# Side-chain swaps in a minibinder against Thermotoga LeuA

The target was a Thermotoga protein containing the allosteric (dimerisation) domain of 2-isopropylmalate synthase, LeuA.

Target sequence: MGKIPVIKRNGEVVYIDQNSIKNFLGIFSTSQKVEKSFYLDSFKIESRGKKYRVEIVLKSSGGEKISGRSEGAGTEKNLPKLLGEAVVDAFNIEEDISIDDIRTVSLAGKEFVFVHVTFFRDGKERWKIGISLLEKDFLSSVISSVIDALSGIVQ

Starting binder: MSLVEKLKNLSPEEIIEKLKEPVKDPLALLRFKAKLVKELNGGSDDELTVIEEYFPKEGKIIITLEDEEGDELIVEIYFDENGNVTKIIIL

All structures and outcomes here were computed, not measured, with each swap judged by how its predicted interface scored.

## Round 1: I51V, E53L, F55Y

Swapping in I51V, E53L and F55Y along the binder's first strand left computed binding about level, so the starting sequence remained the working design. The new side chains kept their predecessors' partners on the target: K44 and E46 for V51, K44 for L53, and S42 for Y55. This face of the strand appeared to tolerate some variation.

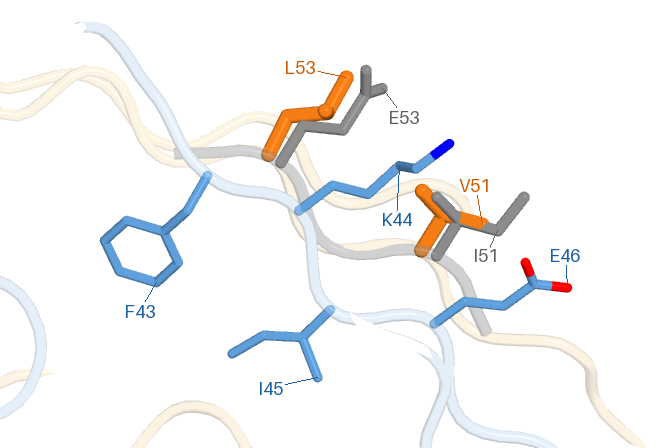
Binder swaps I51V and E53L beside target F43 to E46, with old side chains gray, new ones orange and target residues blue. In every panel, a dashed line is a polar contact in that particular model; the description keeps to bonds found in a majority of the models.

## Round 2: L48A, I51L, P56A

With L48A, I51L and P56A, the binder ranked far lower. Its I51 had rested against target K44 and E46, and in the flanking loops P56 had met target L40 while L48 grazed target S47 and R48. The variant could not be placed reliably on the target, so there were no new contacts to explain the drop.

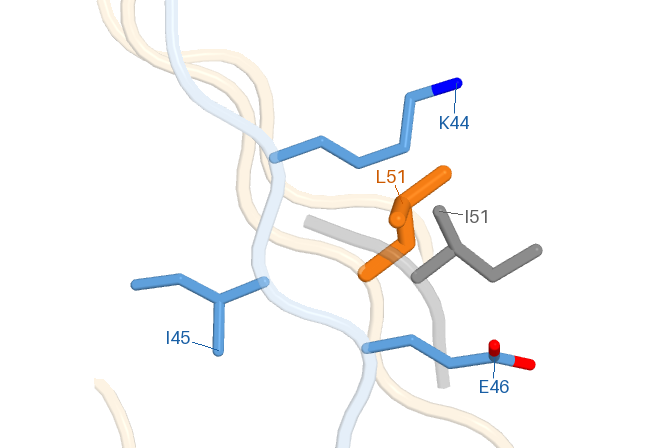
Binder swap I51L with target K44, I45 and E46.

## Round 3: E52A, K57E

The pair E52A and K57E raised computed binding sharply and entered the working design. On the first strand, A52 kept the backbone hydrogen bond to target I45. Loop residue 57 stayed peripheral, brushing target Y39 and now D41.

The binder shifted, bringing its L27 against target L79 and P80 and its P12 against target V14, while its D25 left target D137. Removing a charge beside hydrophobic I45 may have helped, although neither swap was tested alone.

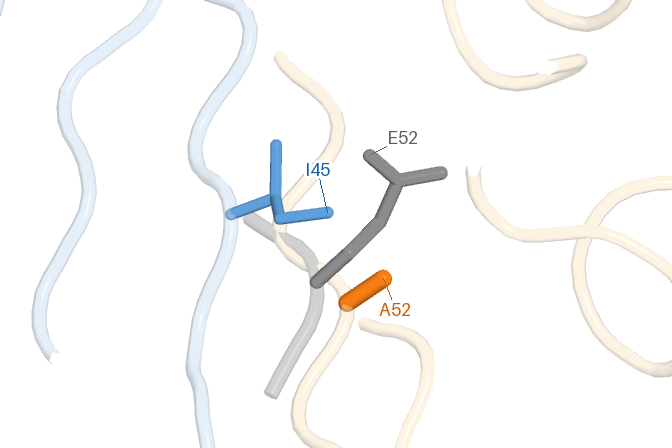
Binder swap E52A beside target I45, with the old binder overlaid on the new pose.

## Round 4: K33E, E57R

The variant carrying K33E and E57R underperformed by a wide margin in silico. In the binder's third helix, K33 had hydrogen-bonded to target S47 and the backbone of G49, whereas glutamate held no stable contact. Binder R57 settled against target Y39, but the salt bridge from binder E66 to target R48 disappeared. Losing the hydrogen-bond donor at 33 was one plausible cost.

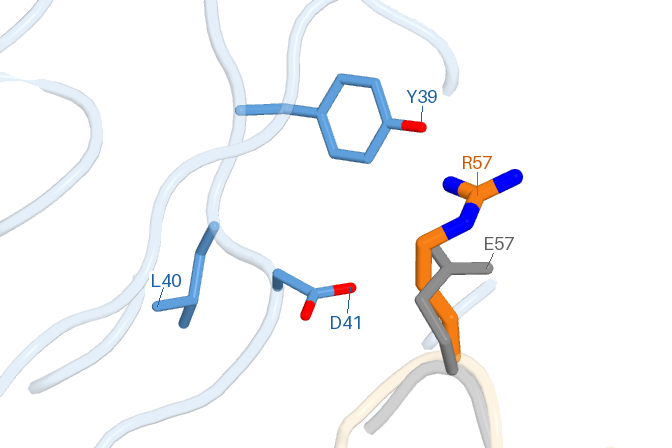
Binder swap E57R near target Y39, L40 and D41.

## Round 5: K33L, F79I, L91I

Together, K33L, F79I and L91I proved far inferior by the score. Leucine's side chain could not replace the lysine's hydrogen bonds to target S47 and G49. On the third strand, the smaller I79 kept target F28 but lost F24, and terminal residue 91 traded packing against target R9 for a backbone hydrogen bond. Binder L27 and L29 also parted from target P80 and I45, respectively, so the damage may have been spread out.

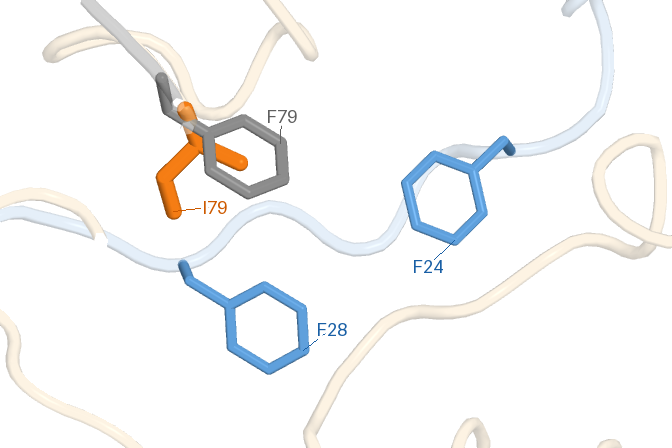
Binder swap F79I with target F24 and F28.

## Round 6: E13S, L29K

After E13S and L29K, computed binding fell steeply. Serine in the second helix gave up E13's contact with target I16. In the third helix, L29 had leaned on target I45, but lysine found no lasting partner, and binder K33 lost its hydrogen bonds as well. A charge at this hydrophobic spot may have loosened the helix's hold.

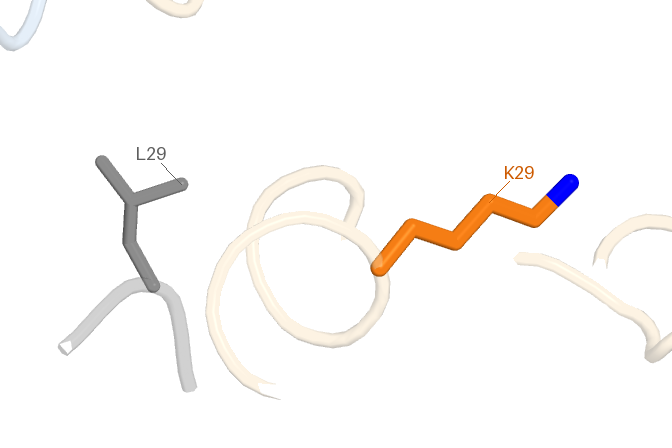
Binder swap L29K, with the old binder overlaid on the new pose and no target residue near enough to draw.

## Round 7: R31V, I51Q, E57L

Combining R31V, I51Q and E57L gave a design that ranked much lower. Valine removed the third helix's salt bridge to target E76. Binder Q51 hydrogen-bonded to target E46 but let go of K44, and L57 lay against target Y39. In the shifted pose, binder D25 approached target E76, suggesting that an attraction there had given way to repulsion.

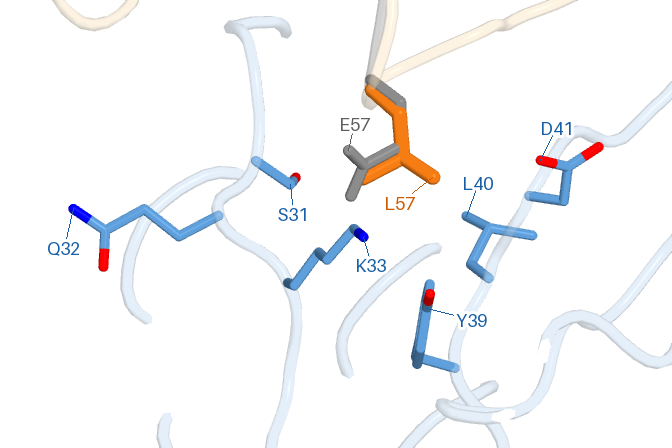
Binder swap E57L among target residues including Y39, L40 and D41.

## Round 8: E17Y, K33Y, T86F

The aromatic swaps E17Y, K33Y and T86F underperformed the working design in silico. None of the rings engaged the target consistently. Binder E17 had only skimmed target S20, and T86 target I4 and P5, so the clearest direct loss was again K33's hydrogen bonding. The pose also moved, separating binder L27 from target P80.

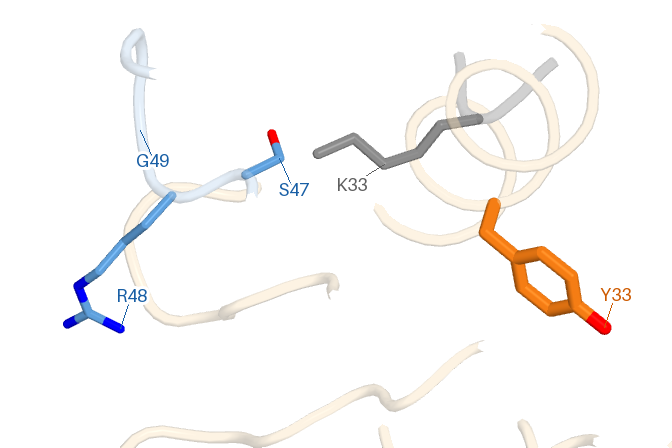
Binder swap K33Y beside target S47, R48 and G49.

## Round 9: P12S, L29F

With P12S and L29F, computed binding went down. Binder residue 12, in the second helix, moved from target V14 to V6, while F29 kept target I45 and also reached F43. However, binder P26 lost target F43, L27 lost target P80, and K33's backbone partner changed from target G49 to S47. The larger ring may have gained its contact at its neighbours' expense.

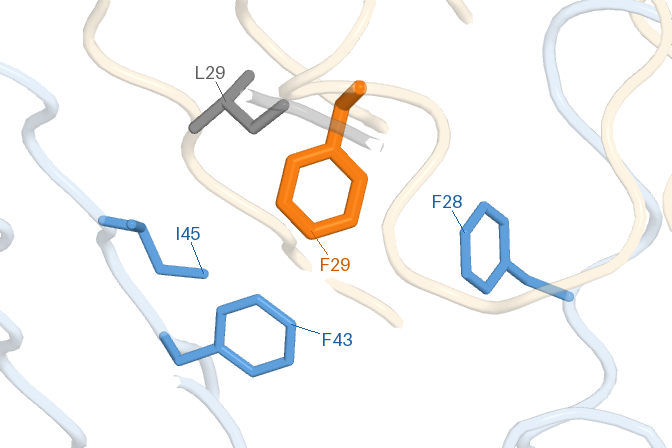
Binder swap L29F with target F28, F43 and I45, the old binder overlaid on the new pose.

## Round 10: L30S, G59I, T86H

The set L30S, G59I and T86H ranked higher and was carried forward. In the third helix, S30 kept the backbone hydrogen bond to target Y52 and added bonds to Y52 and the backbone of target G74. A small hydroxyl seemed well suited to these polar groups. Binder I59 and H86 stayed at the fringe, near target N23 and I4/P5 respectively, though their share could not be separated out.

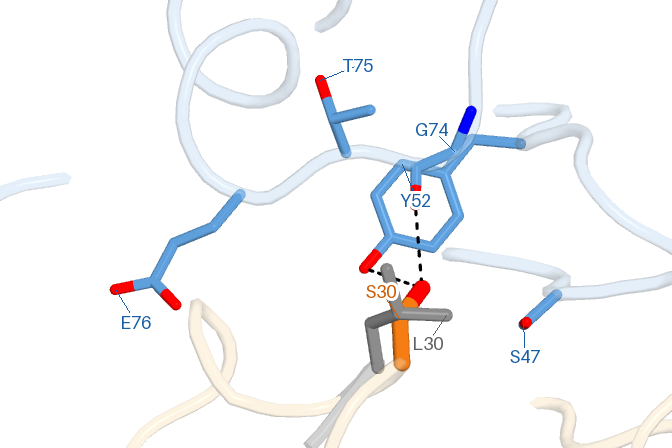
Binder swap L30S among target S47, Y52, G74, T75 and E76.

## Round 11: K24L, L27F, Y54D

Introducing K24L, L27F and Y54D made the design far inferior by the score. Binder L24 picked up target F24. In the loop, F27 kept target L79 and L139 and reached L83 and Y52, but lost E76 and P80. Binder D54 retained its backbone pairing with target F43 while sitting against F28, S42 and F43. A carboxylate among aromatic rings may have been costly, as may the extra bulk at 27.

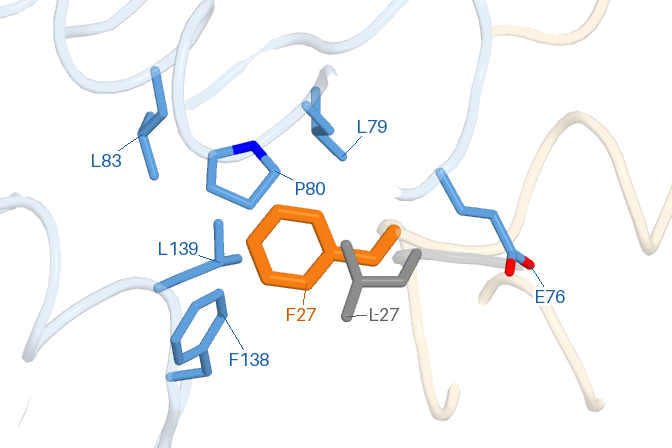
Binder swap L27F among target E76, L79, P80, L83, F138 and L139.

## Round 12: I51V, A52P, E53Q

The first-strand swaps I51V, A52P and E53Q sent computed binding far down. The contacts did not explain this: those with target K44 and E46 persisted, and P52 nestled against target I45 while keeping a backbone hydrogen bond to it. Proline lacks an amide hydrogen and restricts the backbone, so it may have strained the paired strand.

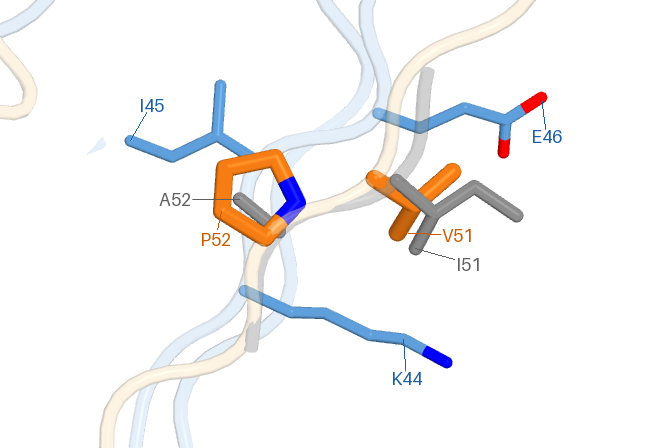
Binder swaps I51V and A52P opposite target K44, I45 and E46.

## Round 13: K33N, A52F, F79K

A variant with K33N, A52F and F79K outperformed the working design in silico and replaced it. Binder N33 hydrogen-bonded to both side chain and backbone of target S47, though no longer to G49. F52 preserved the strand pairing and laid its ring against target F43 and I45, plausibly covering hydrophobic surface beyond alanine's reach.

Binder K79 gave up the phenylalanine's contacts with target I21 and N23, and as the pose shifted, binder P12 left target V6 and V14. Those contacts appeared dispensable in this combination.

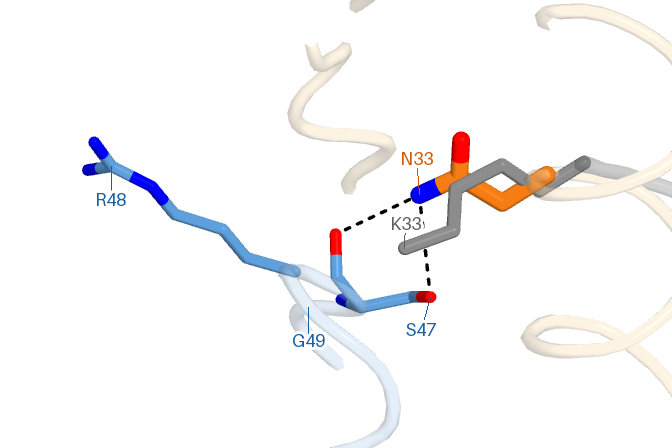
Binder swap K33N beside target S47, R48 and G49.

## Round 14: L48S, F55N, P56H

With L48S, F55N and P56H in place, the binder ranked far lower. Its residue 48 remained marginal, and N55 only grazed target S42, where the phenylalanine had packed. Binder H56 gained target T30 and a backbone hydrogen bond to D41 but left L40. The pose moved, and binder N33 lost its bond to the target S47 side chain. Weaker nonpolar packing at the strand's end may have contributed.

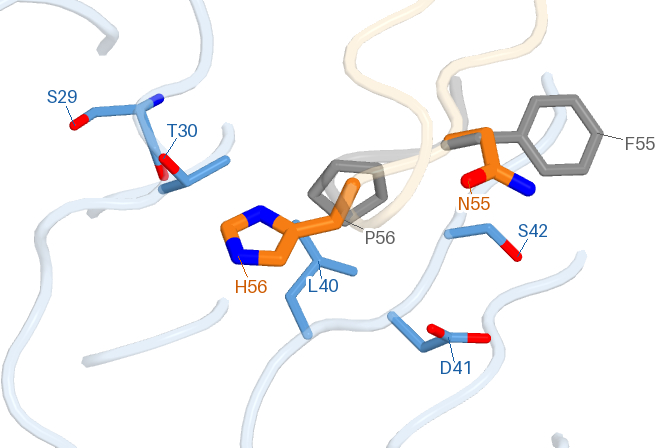
Binder swaps P56H and F55N near target T30, L40, D41 and S42, with the old binder overlaid on the new pose.

## Round 15: N33K, V50I

The swaps N33K and V50I scored about even with the working design and were not kept. Lysine held on to target S47 and regained the G49 backbone, while I50 made the same backbone bond to target S47 as valine had. Lysine and asparagine both seemed to serve at 33, hinting that the gain in round 13 owed more to the other two swaps.

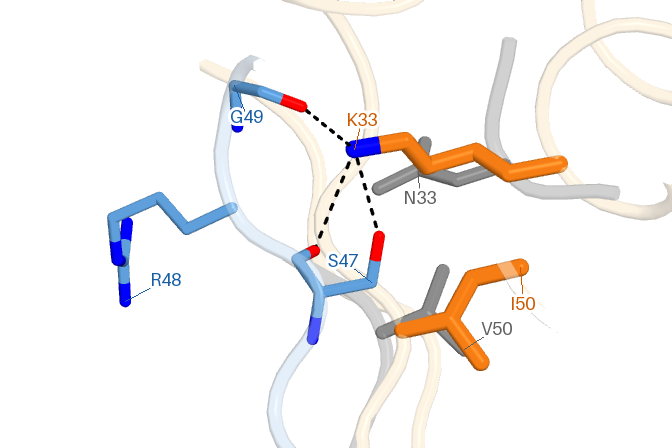
Binder swaps N33K and V50I with target S47, R48 and G49.

## Round 16: L29S, S30G, R31Q

The third-helix swaps L29S, S30G and R31Q underperformed heavily in silico. Binder S29 only brushed target I45, S47 and Y52, against which leucine had fitted. G30 kept the backbone bond to target Y52 but lost G74, and neutral Q31 could not maintain the salt bridge with target E76. The pose shifted, consistent with the helix losing several kinds of support at once.

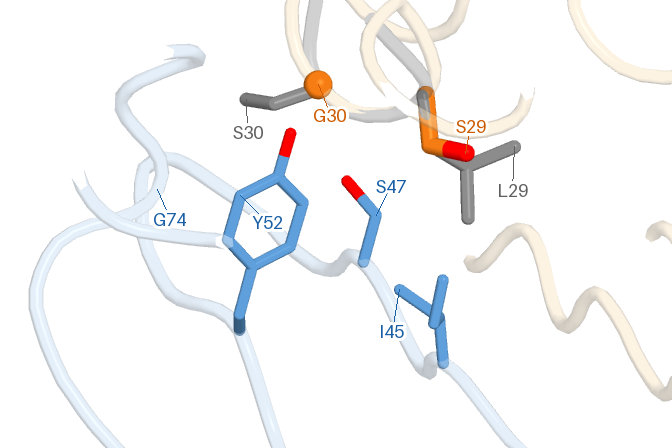
Binder swaps S30G and L29S with target I45, S47, Y52 and G74, the old binder overlaid on the new pose.

## The final design

The round 13 design was the best overall and ranked far above the start, with a confidently predicted interface. It carried L30S, K33N, E52F, K57E, G59I, F79K and T86H.

Final binder: MSLVEKLKNLSPEEIIEKLKEPVKDPLALSRFNAKLVKELNGGSDDELTVIFEYFPEEIKIIITLEDEEGDELIVEIYKDENGNVHKIIIL

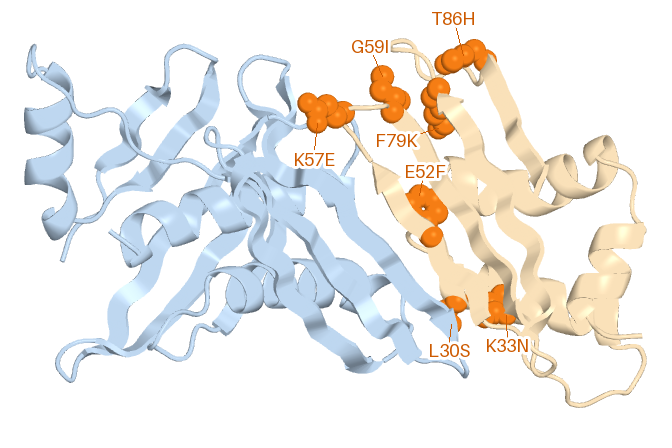
The whole final complex, with the target pale blue, the binder pale orange and side chains that differ from the start as orange spheres.

## What this target wants from a binder

Because swaps always came in groups, the preferences at single positions were inferences. The predictions favored a binder strand whose residues 50, 52 and 54 paired through the backbone with target S47, I45 and F43. They favored hydrophobic side chains along it: phenylalanine at 52 over target F43 and I45, aromatics at 54 and 55, and proline at 56 against target L40.

They also favored a second anchor in the third helix and the loop before it. Leucine at 27 met target L79, P80 and L139, and leucine at 29 met target I45 and Y52. Beside them, the preferred residues were a small polar serine at 30 for target Y52 and G74, arginine at 31 for target E76, and a hydrogen-bond donor, asparagine or lysine, at 33 for target S47.

Designs ranked lower when they included larger rings at binder 27 or 29, lysine or serine at 29, a neutral residue at 31, or glutamate, leucine or tyrosine at 33. The same held for proline at 52, aspartate at 54 and replacement of P56. New contacts at the rim did not rescue predicted binding when the strand or helix anchor was disturbed.